User: How can a nanobody grip a mostly helical surface where acidic side chains lie among aromatic ones? It has to cover the oily patches without leaving charges short of partners. The target is a lysozyme inhibitor LprI N-terminal domain-containing protein from Acinetobacter.

Target sequence: MLFLSISHAGNINNFRENYVNLSDAYFKSLDDQIQFEYGLKGKEKSNLEQLEAKQKECLVEKSKMNLHQLIIDRYSAYQRYMQDTDEIIQTKNEFKLNQNTAQEHYLALKNELKKTQFSC

Starting nanobody: QVQLVESGGGVVQPGRSLRLSCAASGFTISYYYMGWYRQAPGKQRELVASISSGDGSTNYADSVKGRFTISRDNSKNTMYLQMNSLKPEDTAVYYCAKRLFDLFRGYEYYWGQGTQVTVSS

The predicted pose of the binder on its target:
């Protein structure tokens, strides 16, 4: 018989630290995407720029998946953390559904970029 | 209700400085990834500077590195942008933004109303 201490509930400060780190990584990936598109100044993308744009998108999906997985794995802690914010709290099943979509998109992009200089 | 109010914009000569403020209400700024963005006429909105929700790590667009400094004062729930050595290219409406995760769009920004910065030569 396996005895579990308090591992599933976890320390709320541990969740907070992980949530902050993963959400910061996600928003940084969105900012990188914004700066890339701004640098193109509306010009038609070259073939290499099209691949680089897909890499930026891939990194967005990857960071989104990591954040979603933390929320799914630690949903009770997420609910407690969000009680004091104005954020809309979505259900665990809604996170799982969106995680599946993000995983499919990520894997498609990763496979497309696999043998290029823009792998993710 | 979430509200972001930018202030501190104006008309200045090249080489001068301005300090922008973003006063936040309805949420605690230290919990969120926050940023300054700008939009010049006929151009897309671009990132200027961002500050992380955790340790306050900062990031800057290459065009402003070494000249601009983002900061926050959690006791005043206010984010700042110190803009030194201003150039005509910095002319834009400056917006502060709170980052909001939105499952349906993948991300969302909550924007303030903007403050105009004009650097005339």
């Amino acid at each position: 018989m396996l005895f579990l201490s308090i591992s599933h509930a976890g320390n709320i400060n541990n969740f907070r630290e992980n949530y902050v780190n993963l959400s910061d990584a996600y928003f940084k990936s969105l900012d990188d995407q914004i700066q890339f598109e701004y640098g193109l100044k509306g010009k038609e993308k070259s073939n290499l720029e099209q691949l680089e744009a897909k890499q930026k998108e891939c990194l967005v999906e990857k960071s989104k998946m990591n954040l979603h997985q933390l929320i799914i794995d630690r949903y009770s802690a997420y609910q407690r953390y969000m009680q004091d914010t104005d954020e809309i709290i979505q259900t665990k099943n809604e996170f799982k559904l969106n995680q599946n979509t993000a995983q499919e998109h990520y894997l498609a992009l990763k496979n497309e970029l696999k043998k290029t200089q823009f792998s993710c | 209700q979430v509200q972001l109010v930018e202030s501190g914009g104006g008309v200045v000569q090249p080489g001068r400085s301005l300090r922008l403020s973003c006063a936040a209400s309805g949420f605690t700024i230290s919990y969120y990834y926050m940023g300054w963005y700008r939009q010049a006429p006929g151009k897309q909105r671009e990132l200027v500077a961002s500050i992380s929700s955790g340790d306050g790590s900062t990031n800057y667009a290459d065009s402003v590195k070494g000249r601009f400094t983002i900061s926050r004062d959690n006791s005043k729930n206010t984010m700042y942008l110190q803009m030194n050595s201003l150039k005509p290219e910095d002319t834009a409406v400056y917006y502060c933004a709170k980052r909001l995760f939105d499952l349906f769009r993948g991300y969302e920004y909550y924007w303030g109303q903007g403050t105009q910065v004009t650097v005339s030569s």

Reply: That calls for a balance of nonpolar fit and well-placed polar groups. The structures and effects described here are a model's predictions, plausible but not verified by measurement. Numbering runs sequentially along each chain, not by an antibody scheme, and every mutation is in the binder.

User: What does L103V in CDR3 do?

Reply: It is predicted to strengthen binding greatly. Leucine rests against target H68, Q90, F95 and N98. Valine gives up H68 but keeps the others, reaches target E94 and adds a backbone hydrogen bond to Q90. The shorter side chain may let the loop settle closer. This variant becomes the working design.

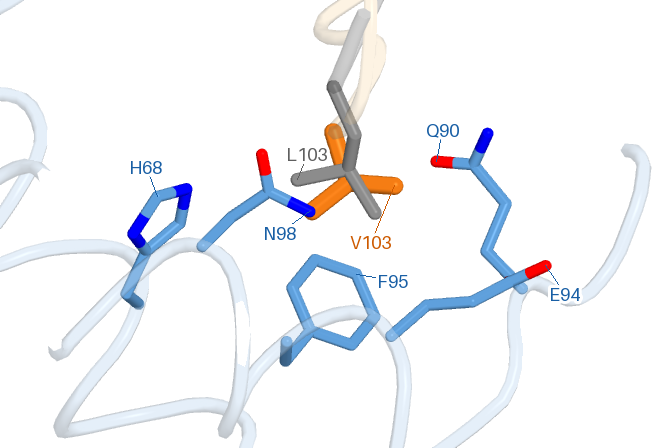
L103V beside target H68, Q90, E94, F95 and N98, with the old side chain gray, the new one orange and target residues blue. Only one of the repeated predictions is pictured each time, with dashes for its possible hydrogen bonds; the description keeps to bonds found in a majority of the models.

User: What about Y32S in CDR1 with L100G in CDR3?

Reply: Computed binding goes down sharply. Both original side chains lie against target E87, and the tyrosine hydrogen bonds to it. Serine only grazes E87, while glycine just brushes target F27. Uncovering the glutamate probably hurts, though neither mutation can be blamed alone. Neither is kept.

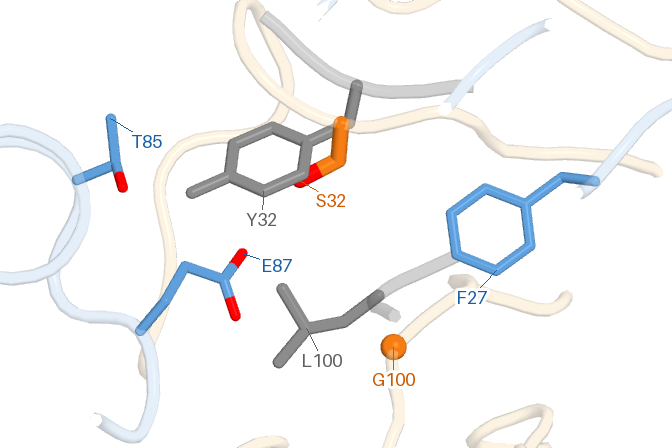
Y32S and L100G with target F27, T85 and E87.

User: And F101Y in CDR3?

Reply: This variant is predicted to bind more tightly. Phenylalanine sits among target Y26, K64, L67, H68 and F95. Tyrosine retains all but F95 and hydrogen bonds to H68, which binder V103 now touches too. A ring with a polar tip seems to suit a nonpolar patch bordered by histidine. F101Y joins the working design.

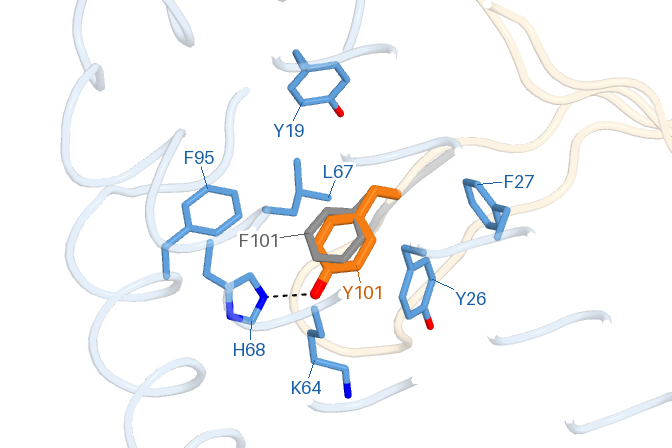
F101Y amid target Y26, K64, L67, H68 and F95.

User: How does Y101D fare at the same position?

Reply: It is expected to be a much weaker binder. The tyrosine's contacts with target Y26, K64, L67 and H68 give way to a complex too uncertain to interpret. A small, charged side chain is plausibly a poor substitute in such oily surroundings. Tyrosine stays.

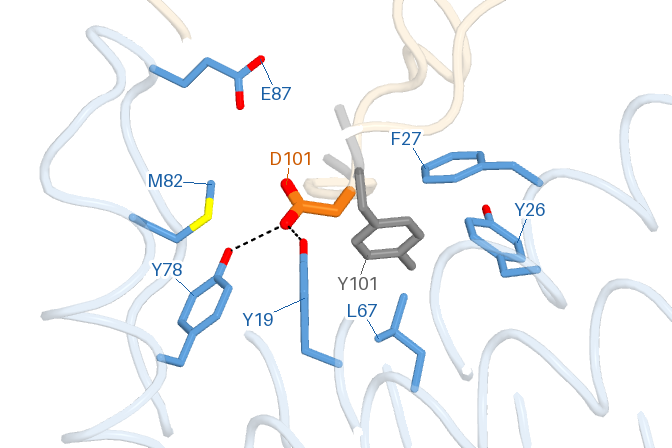
Y101D with target Y19, Y26, F27 and L67.

User: Suppose Y101V comes with S53R in CDR2?

Reply: The pair is predicted to be very harmful. Binder S53 hydrogen bonds to target D24; arginine forms a salt bridge there and also reaches target V20 and S23. Valine touches target F27 and L67 but lacks the tyrosine's bond to H68. Binder Y32 and K98 also switch from target E87 to D86. A new salt bridge evidently need not improve the whole interface, and the pair is dropped.

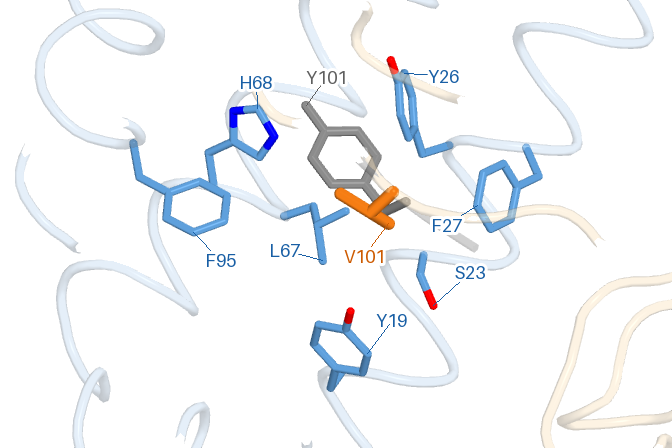
Y101V near target Y26, F27, L67 and H68.

User: What happens with G54P in CDR2?

Reply: Computed binding falls steeply. Glycine makes a backbone hydrogen bond to target D24, whereas proline only skims target R16. Binder S52 also loses contact with D24, and binder L47 with target D31. Proline has no amide hydrogen to donate and restricts the backbone, and either could unseat this loop. Glycine remains.

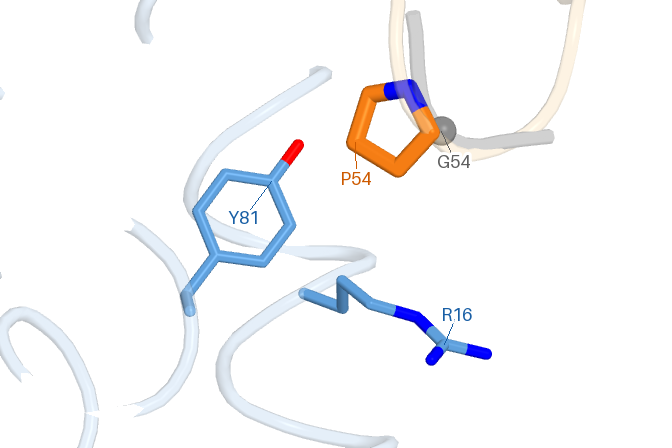
G54P with target R16 and Y81, the old binder laid onto the new pose.

User: And F104P in CDR3?

Reply: It is predicted to weaken binding greatly. Phenylalanine leans on target E94, and proline meets target Q90 instead. Next door, binder V103 loses its backbone hydrogen bond to Q90 and its contact with E94, which suggests that proline distorts the loop. The working design keeps F104.

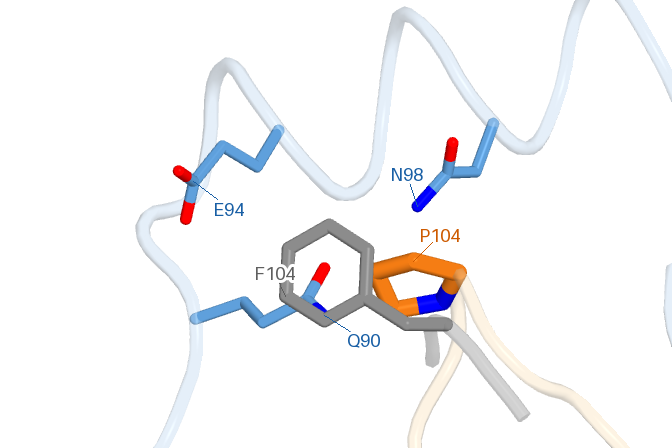
F104P beside target Q90, E94 and N98.

User: What does D102N do in that loop?

Reply: Computed binding is about unchanged. Aspartate hydrogen bonds to target Q90, while asparagine makes only glancing contact. Neither that bond nor the negative charge appears essential, but with no gain the mutation is not carried forward.

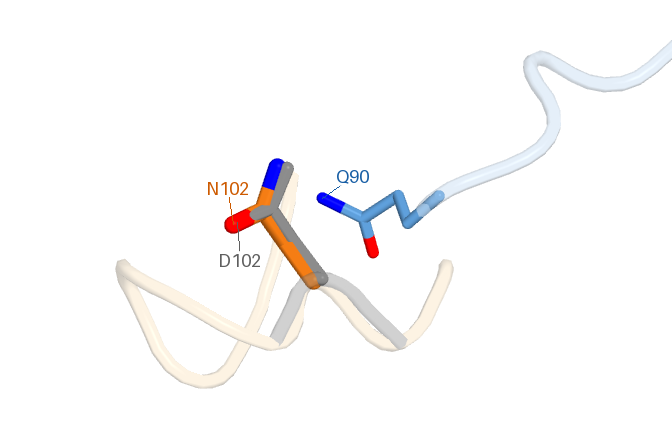
D102N next to target Q90.

User: How about Y33L in CDR1 together with S53R?

Reply: This variant is predicted to bind far more weakly. Tyrosine spans target D24, F27 and K28, and leucine retains only F27. Arginine here touches target V20 without replacing the serine's hydrogen bonds to D24. Binder G54 loses its bond to D24 too, although binder S52 gains one. Either mutation could be responsible, and both are set aside.

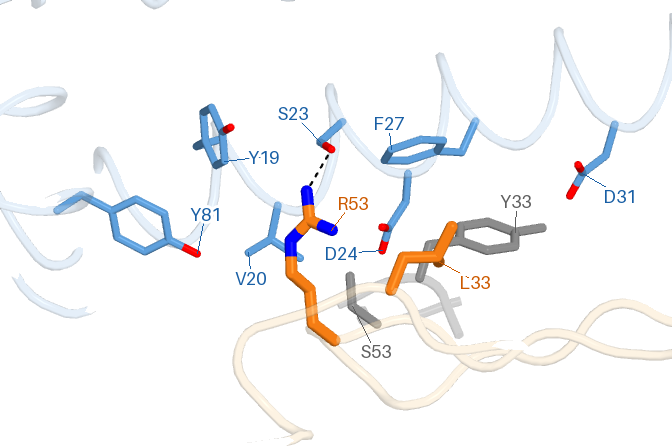
S53R and Y33L with target V20, D24, F27 and D31.

User: What of Y32Q combined with F104H?

Reply: Computed binding goes down. Histidine preserves the phenylalanine's contact with target E94 and adds a hydrogen bond to it. Glutamine, however, finds no lasting partner where tyrosine holds target E87, and binder D102 loses its bond to target Q90. The loss at E87 is a plausible cause, though this pair cannot establish it. The working design is unchanged.

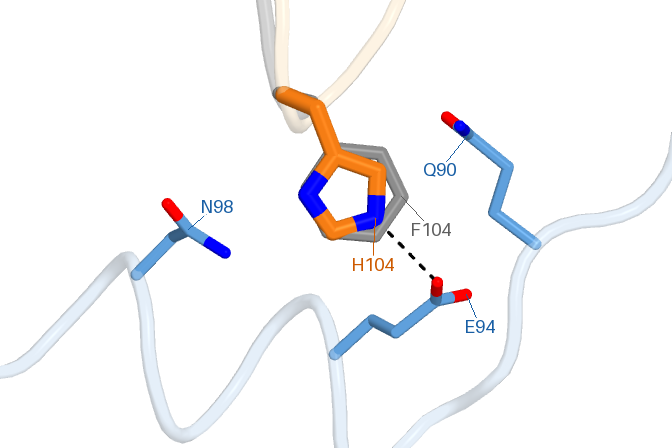
F104H near target Q90, E94 and N98.

User: And N59Y in CDR2 with Y101S?

Reply: Together they are expected to give a far weaker binder. The mutations remove an asparagine that hydrogen bonds to target Q35 and the ring that lies against target Y26, K64, L67 and H68. The variant cannot be placed reliably on the target, so no new contacts explain the drop. Neither mutation is adopted.

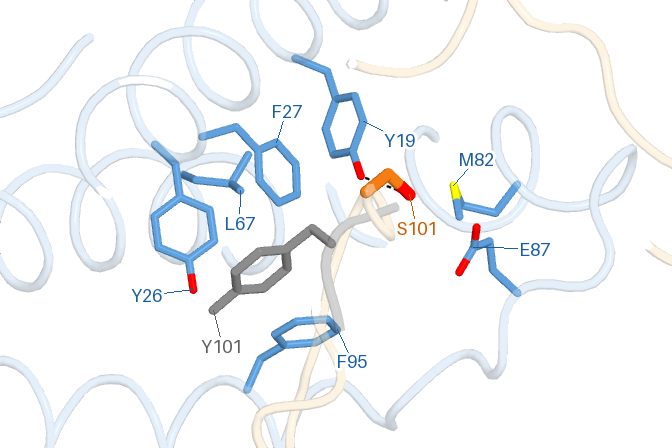
Y101S with target Y26, F27, L67 and F95.

User: What does F104I do by itself?

Reply: It is predicted to be harmless, with no real gain. Isoleucine trades the ring's contact with target E94 for faint touches on target Q90, E94 and N98. The ring therefore seems dispensable, supporting the idea that proline's predicted cost here comes from the backbone. F104 stays.

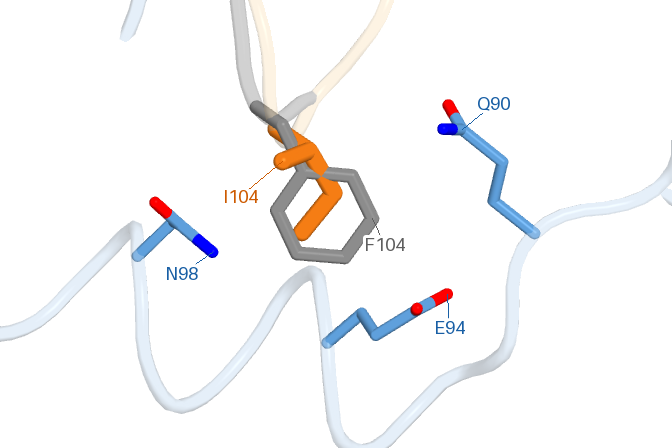
F104I alongside target Q90, E94 and N98.

User: How does Y33E fare with G106L in CDR3?

Reply: Computed binding drops a long way. In the working design, Y33 covers target D24, F27 and K28, and binder G106 makes a backbone hydrogen bond to target Y26. The variant has no dependable modelled arrangement. Glutamate might be repelled by target D24 and D31, or leucine might crowd the loop, but both ideas are conjecture. The pair is discarded.

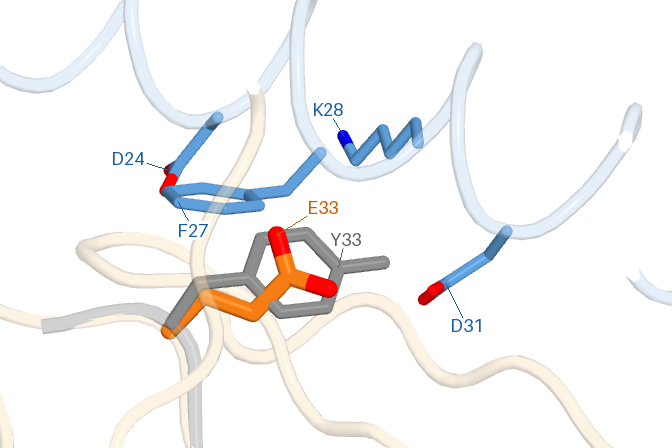
Y33E with target D24, F27, K28 and D31, the variant laid onto the earlier design's pose.

User: What about S50T and S53G, both in CDR2?

Reply: They are predicted to be helpful together. Threonine loses the hydrogen bond from binder S50 to target D31 and scarcely meets that residue. Glycine gives up the side-chain bond from binder S53 to target D24 but keeps the backbone one. Meanwhile, binder Y33 gains a hydrogen bond to D31. The loop may sit more comfortably, though the contacts do not fully explain the gain or separate the mutations. Both enter the working design.

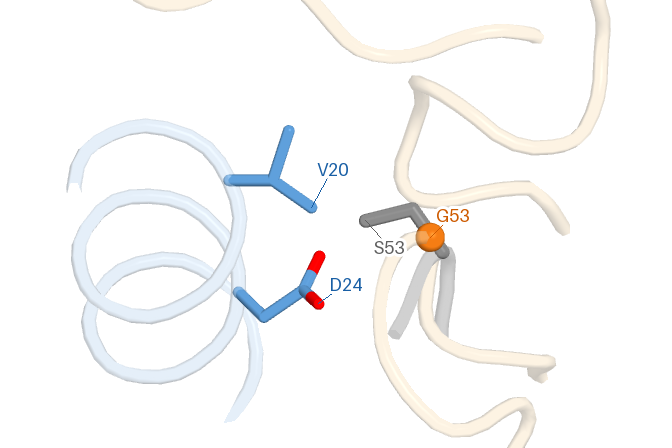
S53G beside target V20 and D24.

User: And Y101T on its own?

Reply: It is predicted to bind much more weakly. The tyrosine's ring contacts and its hydrogen bond to target H68 are removed, and where the binder then sits is unclear. A hydroxyl on a short side chain apparently cannot stand in for one on a ring. Tyrosine is retained.

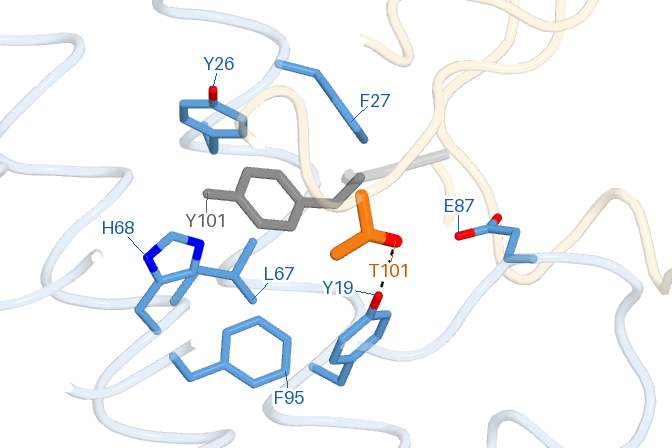
Y101T among target Y26, L67, H68 and F95.

User: What is the effect of Y32F?

Reply: It is predicted to weaken binding. Phenylalanine still rests against target E87 but cannot make the tyrosine's hydrogen bond. Since only the hydroxyl is removed, that bond probably matters, which fits the variants carrying serine or glutamine here. The working design keeps Y32.

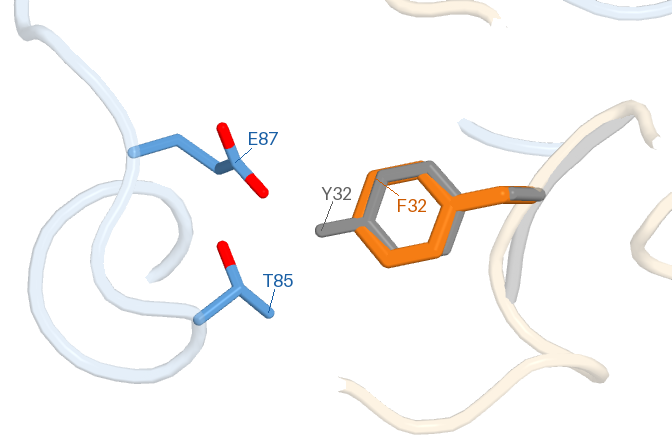
Y32F near target T85 and E87.

User: How about R99N in CDR3?

Reply: This variant is expected to be a weaker binder. Arginine lies along target F27 and forms a salt bridge with target D31. The shorter, neutral asparagine keeps only the F27 contact, pointing to the lost charge pair as the cause. Arginine stays.

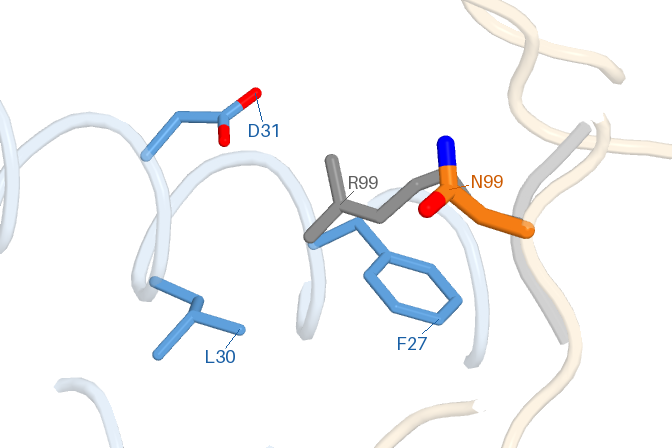
R99N with target F27, L30 and D31.

User: And Y107A in CDR3?

Reply: Computed binding goes up. Tyrosine contacts target F27 and L30, while alanine touches only F27. The contacts do not explain the improvement; perhaps the large ring is awkward to accommodate here. Y107A is carried into the working design.

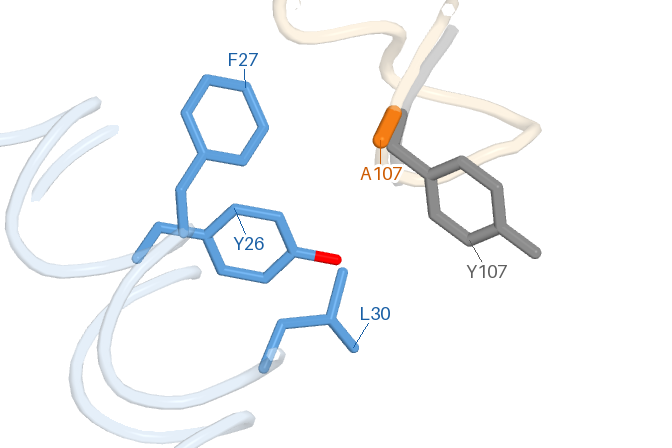
Y107A beside target Y26, F27 and L30.

User: Which design comes out best overall?

Reply: The one carrying S50T, S53G, F101Y, L103V and Y107A. It is predicted to bind far more tightly than the start, and its interface is modelled with confidence.

Its sequence: QVQLVESGGGVVQPGRSLRLSCAASGFTISYYYMGWYRQAPGKQRELVATISGGDGSTNYADSVKGRFTISRDNSKNTMYLQMNSLKPEDTAVYYCAKRLYDVFRGAEYYWGQGTQVTVSS

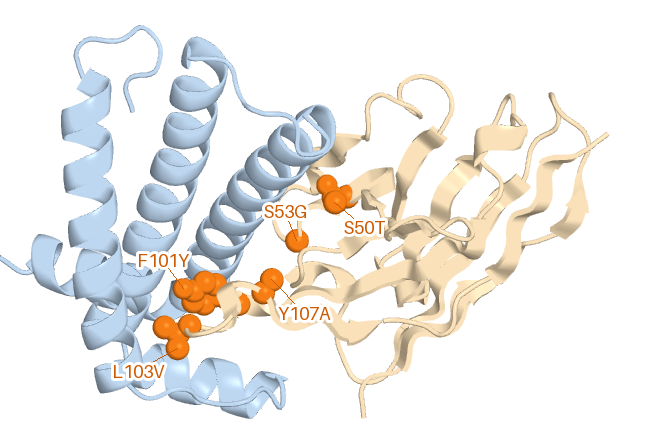
The whole final complex, with the target pale blue, the binder pale orange and side chains that differ from the start as orange spheres.

User: So what does this target want from a binder?

Reply: The predictions favor hydrogen bond donors and positive charges placed precisely against the target's acids. Binder Y32 and K98 meet target E87, binder Y33 and R99 meet target D31, and the backbone of binder G53 and G54 meets target D24. Single mutations support the hydroxyl at 32, the arginine at 99 and the glycine at 54.

On the nonpolar patches, they favor an aromatic ring at binder 101, preferably tyrosine, against target Y26, L67 and H68. Elsewhere smaller side chains do well: valine at binder 103 against target Q90 and F95, and alanine at binder 107 against target F27. Binder T50 and G53 are favored as a pair, while 102 tolerates asparagine and 104 isoleucine.

The predictions argue against small or acidic side chains at binder 101, proline at 54 or 104, and removing the polar tips at 32 and 99. Arginine at 53, leucine at 106, tyrosine at 59, glycine at 100 and replacements for Y33 also warrant caution, though they appear only in paired mutations and their individual costs are unknown.